Scientist: An exposed tryptophan sits just ahead of the paired cysteines in our target, a thioredoxin domain-containing protein from Burkholderiales. The binder is an antibody Fv.

The target reads: MSASEPLLIACLCAAWCGTCREYEPLFDSLRVEHPDAQFAWVDIEDNDEVLGPIDVENFPTLLIARGDTPLFFGTVLPHVQTLARLVQSAAEGNLPGVREMGLEGMPARIRALRSHDV

The starting design reads: VH: EVQLVESGGGLVKPGGSLKLSCAASGFKSRYGARSWVRQSPEKRLEWVAEVENHYSIVYYPDTLTGRFTISRDNAKNTLYLEMTSLRSEDTAMYYCASKRKSGDYWGQGTLVTVSA VL: DIVMTQSPSSLAVSVGEKVTMSCRSSQSIFSRYYNEYNLAWFQQKPGQSPKMLIYWASDRASGVPDRFTGSGSGTDFTLTISSVQAEDLAVYYCKQDFLGQTFGGGTKLEIK

The predicted pose of the binder on its target:
Amino acid sequence: MSASEPLLIACLCAAWCGTCREYEPLFDSLRVEHPDAQFAWVDIEDNDEVLGPIDVENFPTLLIARGDTPLFFGTVLPHVQTLARLVQSAAEGNLPGVREMGLEGMPARIRALRSHDV
Amino acid sequence: EVQLVESGGGLVKPGGSLKLSCAASGFKSRYGARSWVRQSPEKRLEWVAEVENHYSIVYYPDTLTGRFTISRDNAKNTLYLEMTSLRSEDTAMYYCASKRKSGDYWGQGTLVTVSA
Amino acid sequence: DIVMTQSPSSLAVSVGEKVTMSCRSSQSIFSRYYNEYNLAWFQQKPGQSPKMLIYWASDRASGVPDRFTGSGSGTDFTLTISSVQAEDLAVYYCKQDFLGQTFGGGTKLEIK
């Protein structure tokens, strides 16, 4: 893994999703604890183009990536210990990566949303 | 043009069952939540069930324990509400709604009357 | 459950008058990542289904006249009609959809 590339932790959500709202305070607490990581809240109605060929059936869906390399993609229930363990494992280089087809380019498309105001 | 059309209402005796349908058309995004909201004869509005388009998770208010089941058929773009063990207090106009970031869309409703 | 309390339960005004009505939530309905309140206002004219007027506390739905203004923060929200018209005869409901959906009891607007 490239130590020079920041970790991306992106939550794919929708404004009408109640489970996503439960996730908000958990996501915020981890953002404060991991200041070197980029945290992104991605509304699918506003930004459906980031999905590419992916059809997300469940929200919230979490993407974790180092640089442009996906490390985790999946639904995570809003439990603080589960999300914290995933983020810590990603930060330590202890996630094996993701083989799901169609994820290529998603981290870059999400990062482009976050860099708009640089 | 966005349309939500409810059907399947009618007169039923207490303890009976009904299955309501809501056909949707005209939405641009495949993402949204869909719900059933009912309005009593006293004009009180009460949410009864919700499903998100791309979630398997469904939501029910605590007050409607176990008698209502929401489901969807994405191929037909149709939402269902299966109601069982109906009681007189379930008499209401049942509206289908679609929740989007830019607001809610409602149908015209289908009347359910539960009477001996 | 988040309880939504509306007041007054009814009021009567003349055409051209300003009307305000209020809605209070029993707890926060603020979404951090959207920086918005999950508060909507609906209008239900006699014999019709509810129609959305306002969402996100202050955004007018498409086609809603600008005499309708939503405002508020924290747990206190207001719908204002700046110059009431005869066609505004309706019951007005607020709704939260932060956790589930809960409606207020309504405010009935009558035209003198």

How do they meet?

Colleague: All structures and outcomes here are computed, so real binding could differ. That tryptophan, W16, lies against heavy A33, E52 and K99, while the light chain reaches R21, E24 and D28 along a target helix. Numbering is sequential in each chain, rather than by an antibody scheme. Binder residues are marked heavy or light, and the rest are the target's.

Scientist: What does heavy H54A/light Y33F do?

Colleague: The modelled interaction stays about the same, so we keep the starting design. Heavy A54 only grazes E57, where the histidine packed. Light F33 gives up the tyrosine's hydrogen bonds to D28 but still lies against E24, F27 and W41, suggesting that the ring matters more than its hydroxyl.

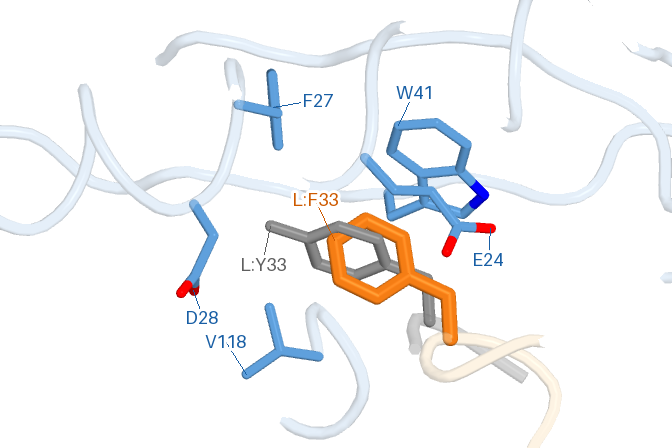
Light Y33F near target E24, F27, D28 and W41, with the old side chain gray, the new one orange and target residues blue. Each close-up shows one of several predicted models, with close polar atoms joined by dashes; the description keeps to bonds found in a majority of the models.

Scientist: And light Y34G?

Colleague: The calculation has no real preference, and the tyrosine stays. Glycine loses its packing on A15, W41 and D43 and its hydrogen bonds to D43 and the A15 backbone. Heavy K101 picks up a salt bridge to D43, which may compensate.

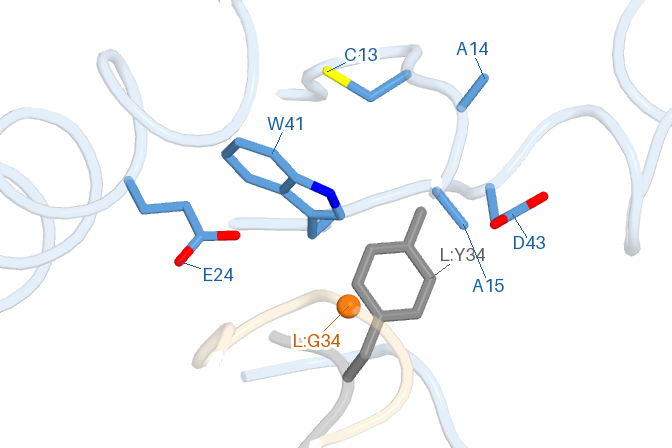
Light Y34G with target A15, E24, W41 and D43.

Scientist: What about heavy G32R?

Colleague: Predicted strength hardly moves, so it isn't adopted. The glycine just brushed W16, whereas arginine forms a salt bridge with E57. The binder also shifts, taking heavy Y31 off I44 and F59 and heavy A33 off W16. The gains and losses seem to cancel.

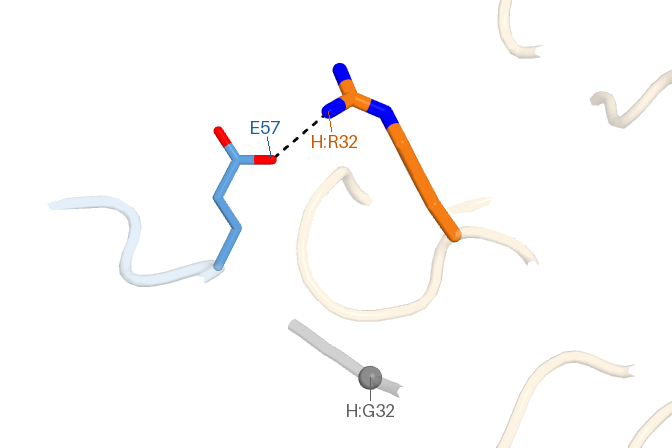
Heavy G32R and target E57, with the old binder laid onto the new pose.

Scientist: How does heavy Y31N fare?

Colleague: It comes out level in the calculation and is set aside. The tyrosine rested on a hydrophobic patch of I44, L51 and F59, while the smaller, polar asparagine makes no lasting contact. New hydrogen bonds from heavy E52 to G18 and T19 may offset that.

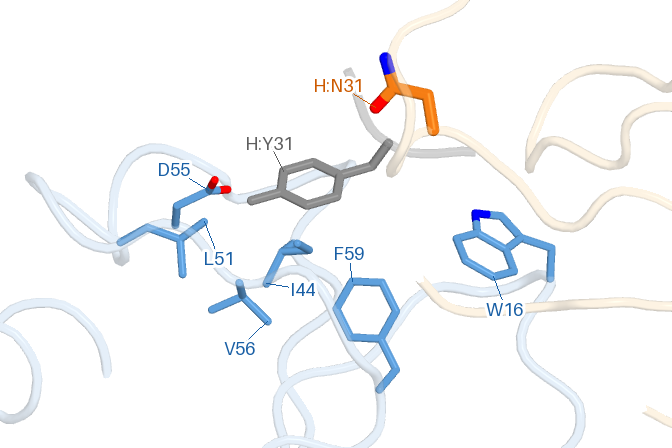
Heavy Y31N with target I44, L51 and F59.

Scientist: And heavy Y31W, at the same position?

Colleague: The modelled interaction is essentially unchanged, so heavy Y31 remains. Tryptophan covers the same patch, adds W16 and hydrogen-bonds to the V56 backbone, though heavy K99 now lies near the like-charged R21. Extra contacts here bring no evident advantage.

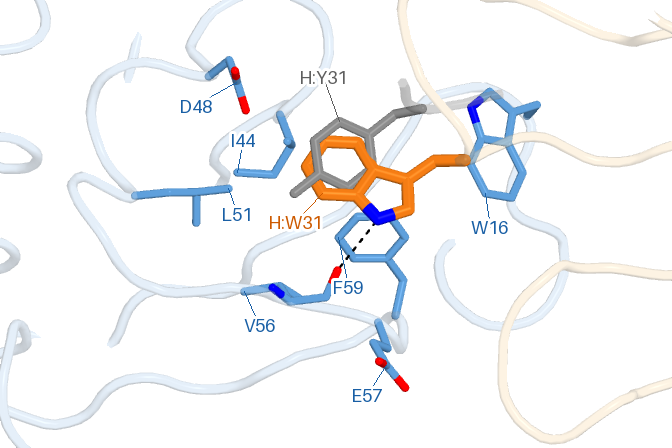
Heavy Y31W with target W16, I44, L51, V56 and F59.

Scientist: What happens with heavy Y55F?

Colleague: It is neither favored nor disfavored, and we leave it out. Phenylalanine packs on E57 as tyrosine did and also reaches N58. The hydroxyl had no hydrogen bond to the target, which may be why removing it matters little.

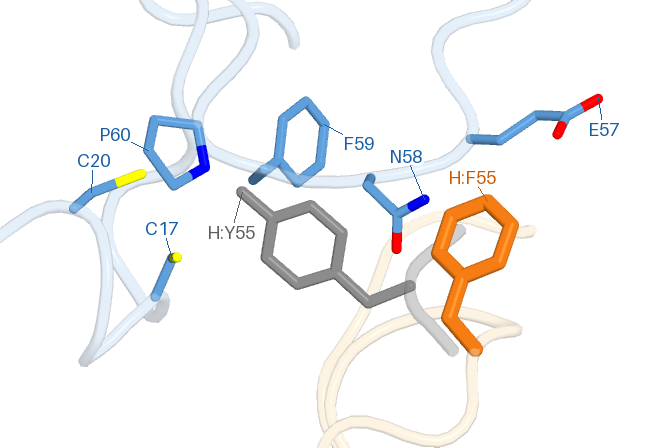
Heavy Y55F with target E57 and N58.

Scientist: What about light D97W?

Colleague: The modelled interaction gets stronger, and this variant becomes the working design. Both residues hydrogen-bond to R21 through their backbone, which needs no particular side chain. Heavy E52 gains a hydrogen bond to the G18 backbone, and light N38 loses its bond to R21. Those changes don't explain the gain, though shedding a negative charge could help against an acidic target.

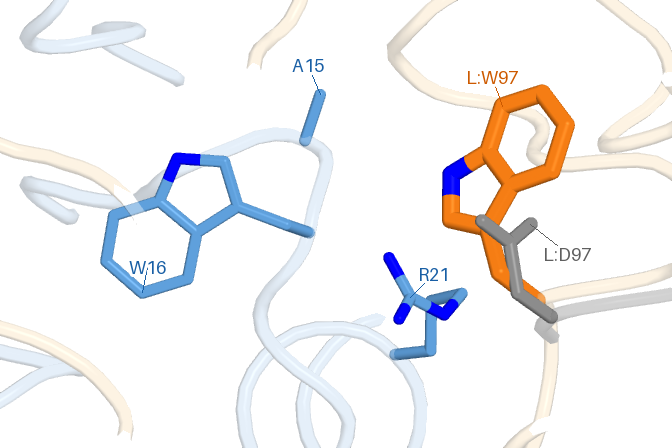
Light D97W with target A15, W16 and R21.

Scientist: On that background, what does heavy Y31V/light Y34V do?

Colleague: The calculation strongly disfavors it, so both tyrosines stay. In the working design, heavy Y31 packs on W16, I44 and F59 and bonds to the V56 backbone, while light Y34 holds A15 and D43. Short valines could hardly reproduce that, but the variant has no reliable placement to inspect.

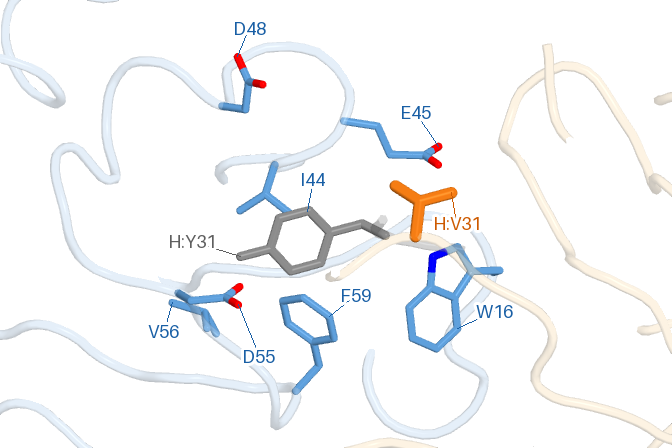
Heavy Y31V with target W16, I44, V56 and F59.

Scientist: And light Y33N/N38K?

Colleague: The predicted interaction becomes far weaker, and we drop the pair. Light Y33 lay across E24, F27, D28 and W41, while light N38 skimmed R21. No convincing complex emerges. Losing the ring or putting a positive charge near R21 could each be responsible.

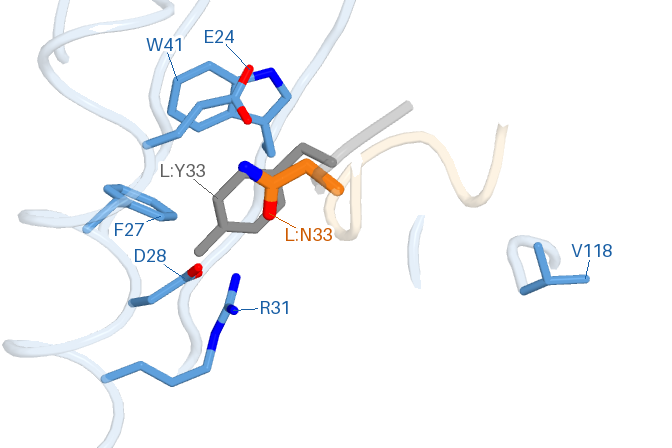
Light Y33N with target E24, F27, D28 and W41.

Scientist: How about heavy E52Q/K101Q?

Colleague: This is heavily disfavored in the model and goes no further. Heavy E52 sat against W16 and C17 and bonded to the G18 backbone, and heavy K101 formed a salt bridge with D46. Neutral glutamines cannot make salt bridges and form weaker hydrogen bonds, but with the binding position uncertain, I can't apportion the loss.

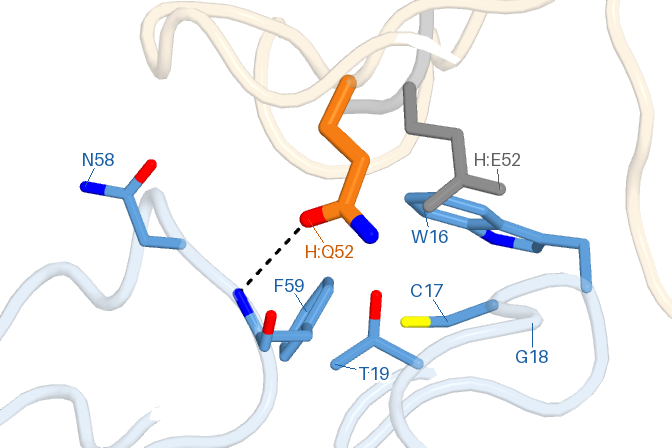
Heavy E52Q with target W16, C17 and G18.

Scientist: What does heavy G32I give?

Colleague: A weaker modelled interaction, so the glycine stays. As with arginine, the binder moves, heavy Y31 leaves I44 and F59, and heavy A33 leaves W16. Isoleucine only brushes E57, so it seems to pay for the shift without a compensating salt bridge.

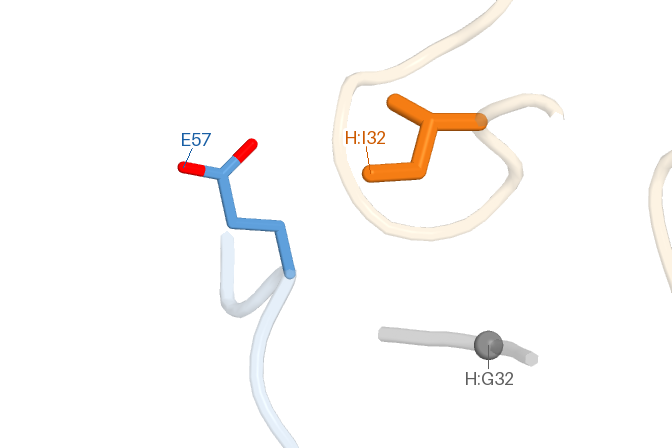
Heavy G32I and target E57, with the old binder laid onto the new pose.

Scientist: And light Y34V alone?

Colleague: The calculation disfavors it, though less than when paired with heavy Y31V, and it isn't kept. Valine retains packing on A15 but loses the hydrogen bonds to A15 and D43, and light Y33 loses its bond to D28. Glycine was tolerated in the starting design, so the missing ring can't be the whole story. Perhaps a branched side chain suits this loop poorly.

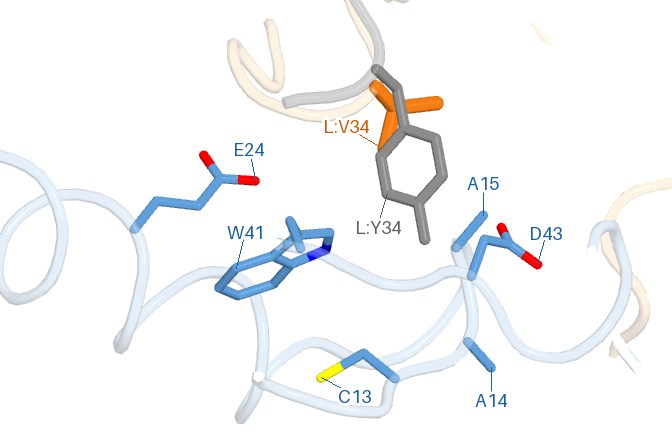
Light Y34V with target A15, W41 and D43.

Scientist: What about heavy K99W/light N38K?

Colleague: Predicted binding weakens sharply, leaving the working design as it is. Heavy K99 packed on W16, where a bulky ring might not fit, and light K38 could again be repelled by R21. The model finds no dependable arrangement. Both variants with that lysine fare badly, but neither isolates it.

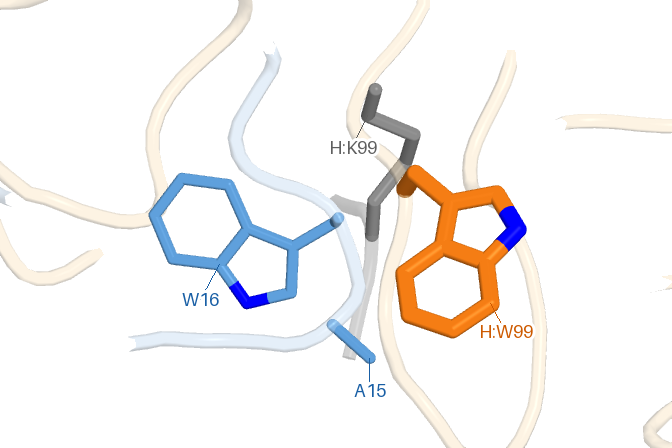
Heavy K99W with target A15 and W16.

Scientist: How does heavy Y31K/light Y34R turn out?

Colleague: The modelled interaction is much weaker, and the pair is discarded. Flexible, charged side chains replace the rings that covered I44 and F59 on one side and A15 and D43 on the other. Lysine seems ill suited to the hydrophobic patch, though no trustworthy pose is available to check.

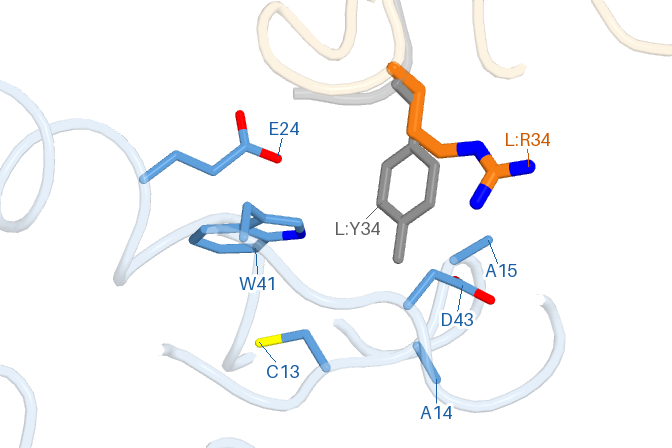
Light Y34R with target A15, W41 and D43, the variant laid onto the earlier design's pose.

Scientist: And light F98E?

Colleague: It is disfavored by the calculation, so we retain phenylalanine. Glutamate keeps the backbone hydrogen bond to R21 but loses the packing, and forms no salt bridge with it. The binder shifts, and heavy A33 comes off W16. R21 seems better served by a ring than by an opposite charge here.

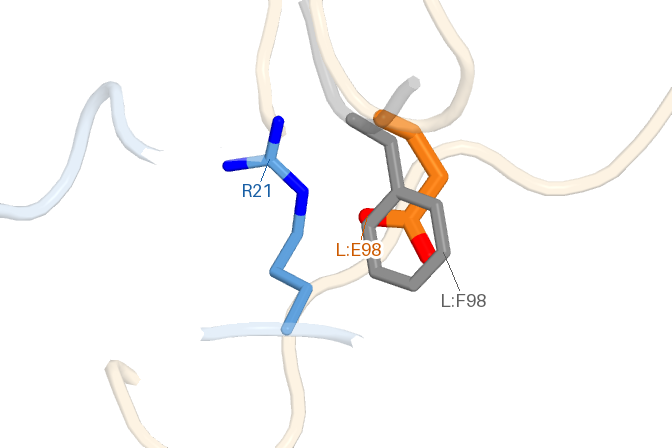
Light F98E with target R21.

Scientist: What does light R32I/Y33F do?

Colleague: The modelled interaction strengthens, and both mutations join the working design. Light R32 had a salt bridge with D28 but also sat near the target's positive R31. Isoleucine removes both, packs on E24 and P25, and makes a backbone hydrogen bond to E24. Light F33 keeps the ring's packing without the bond to D28. Relieved repulsion and closer packing may explain the gain, though neither mutation appears alone.

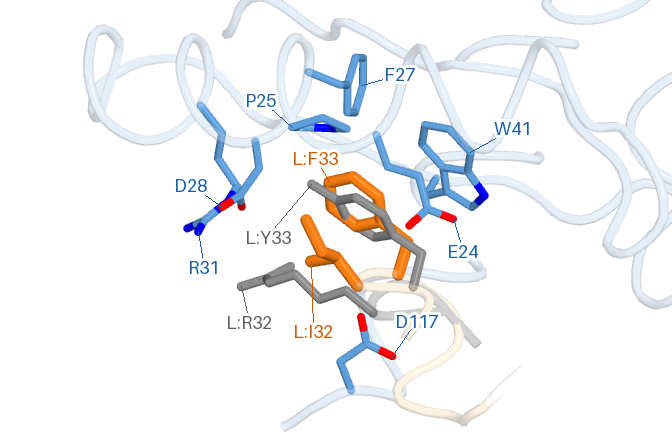
Light R32I/Y33F with target E24, P25, F27, D28, R31 and W41.

Scientist: And light N38Y/F98Y?

Colleague: The calculation favors this pair, and it is carried forward. Where asparagine only skimmed R21, light Y38 packs on it and hydrogen-bonds to E24. Light Y98 preserves the phenylalanine's packing and backbone bond to R21. Elsewhere, heavy R100 gains a salt bridge with E45. Flanking the arginine with rings plausibly helps, but the credit belongs to the pair.

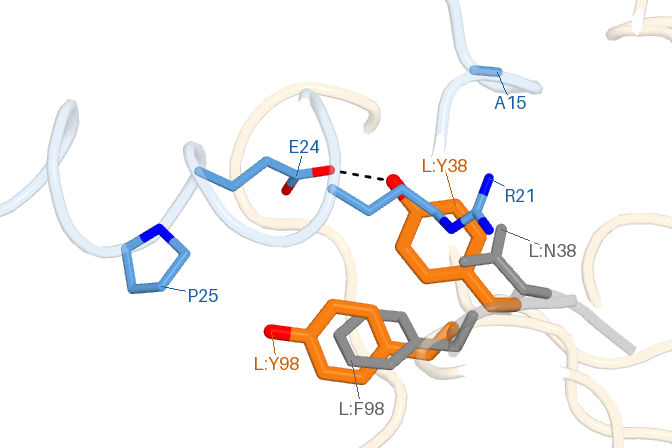
Light N38Y/F98Y with target R21 and E24.

Scientist: Which design comes out best overall?

Colleague: That one, carrying light R32I/Y33F/N38Y/D97W/F98Y with the heavy chain unchanged. Its predicted interaction is far stronger than at the start, although confidence in the interface is moderate.

Its sequence is: VH: EVQLVESGGGLVKPGGSLKLSCAASGFKSRYGARSWVRQSPEKRLEWVAEVENHYSIVYYPDTLTGRFTISRDNAKNTLYLEMTSLRSEDTAMYYCASKRKSGDYWGQGTLVTVSA VL: DIVMTQSPSSLAVSVGEKVTMSCRSSQSIFSIFYNEYYLAWFQQKPGQSPKMLIYWASDRASGVPDRFTGSGSGTDFTLTISSVQAEDLAVYYCKQWYLGQTFGGGTKLEIK

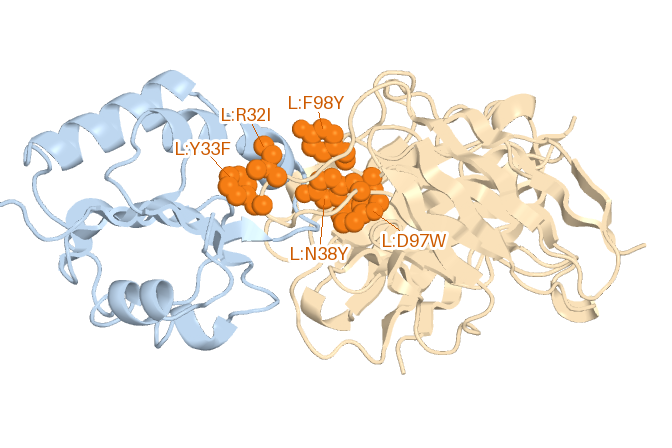
The final complex, with the target pale blue, the binder pale orange and side chains that differ from the start as orange spheres.

Scientist: So what does this target want from a binder?

Colleague: The predictions favor aromatic rings around R21, at light 38, 97 and 98. Along the same helix, they favor a hydrophobic residue at light 32 together with a ring at light 33 against F27 and W41. Tyrosine at light 34 suits A15 and D43, although glycine is tolerated.

On the heavy side, the favored design keeps Y31, A33 and K99 against W16, E52 at C17 and G18, and positive residues at 30, 100 and 101 facing the target's D55, E45 and D46. Heavy 31 and 55 allow some variation.

The calculations argue against isoleucine at heavy 32, valine at light 34 and glutamate at light 98. On evidence from pairs only, they also discourage lysine at light 38, replacing the heavy 31 and light 34 tyrosines together, and neutralizing both heavy E52 and K101.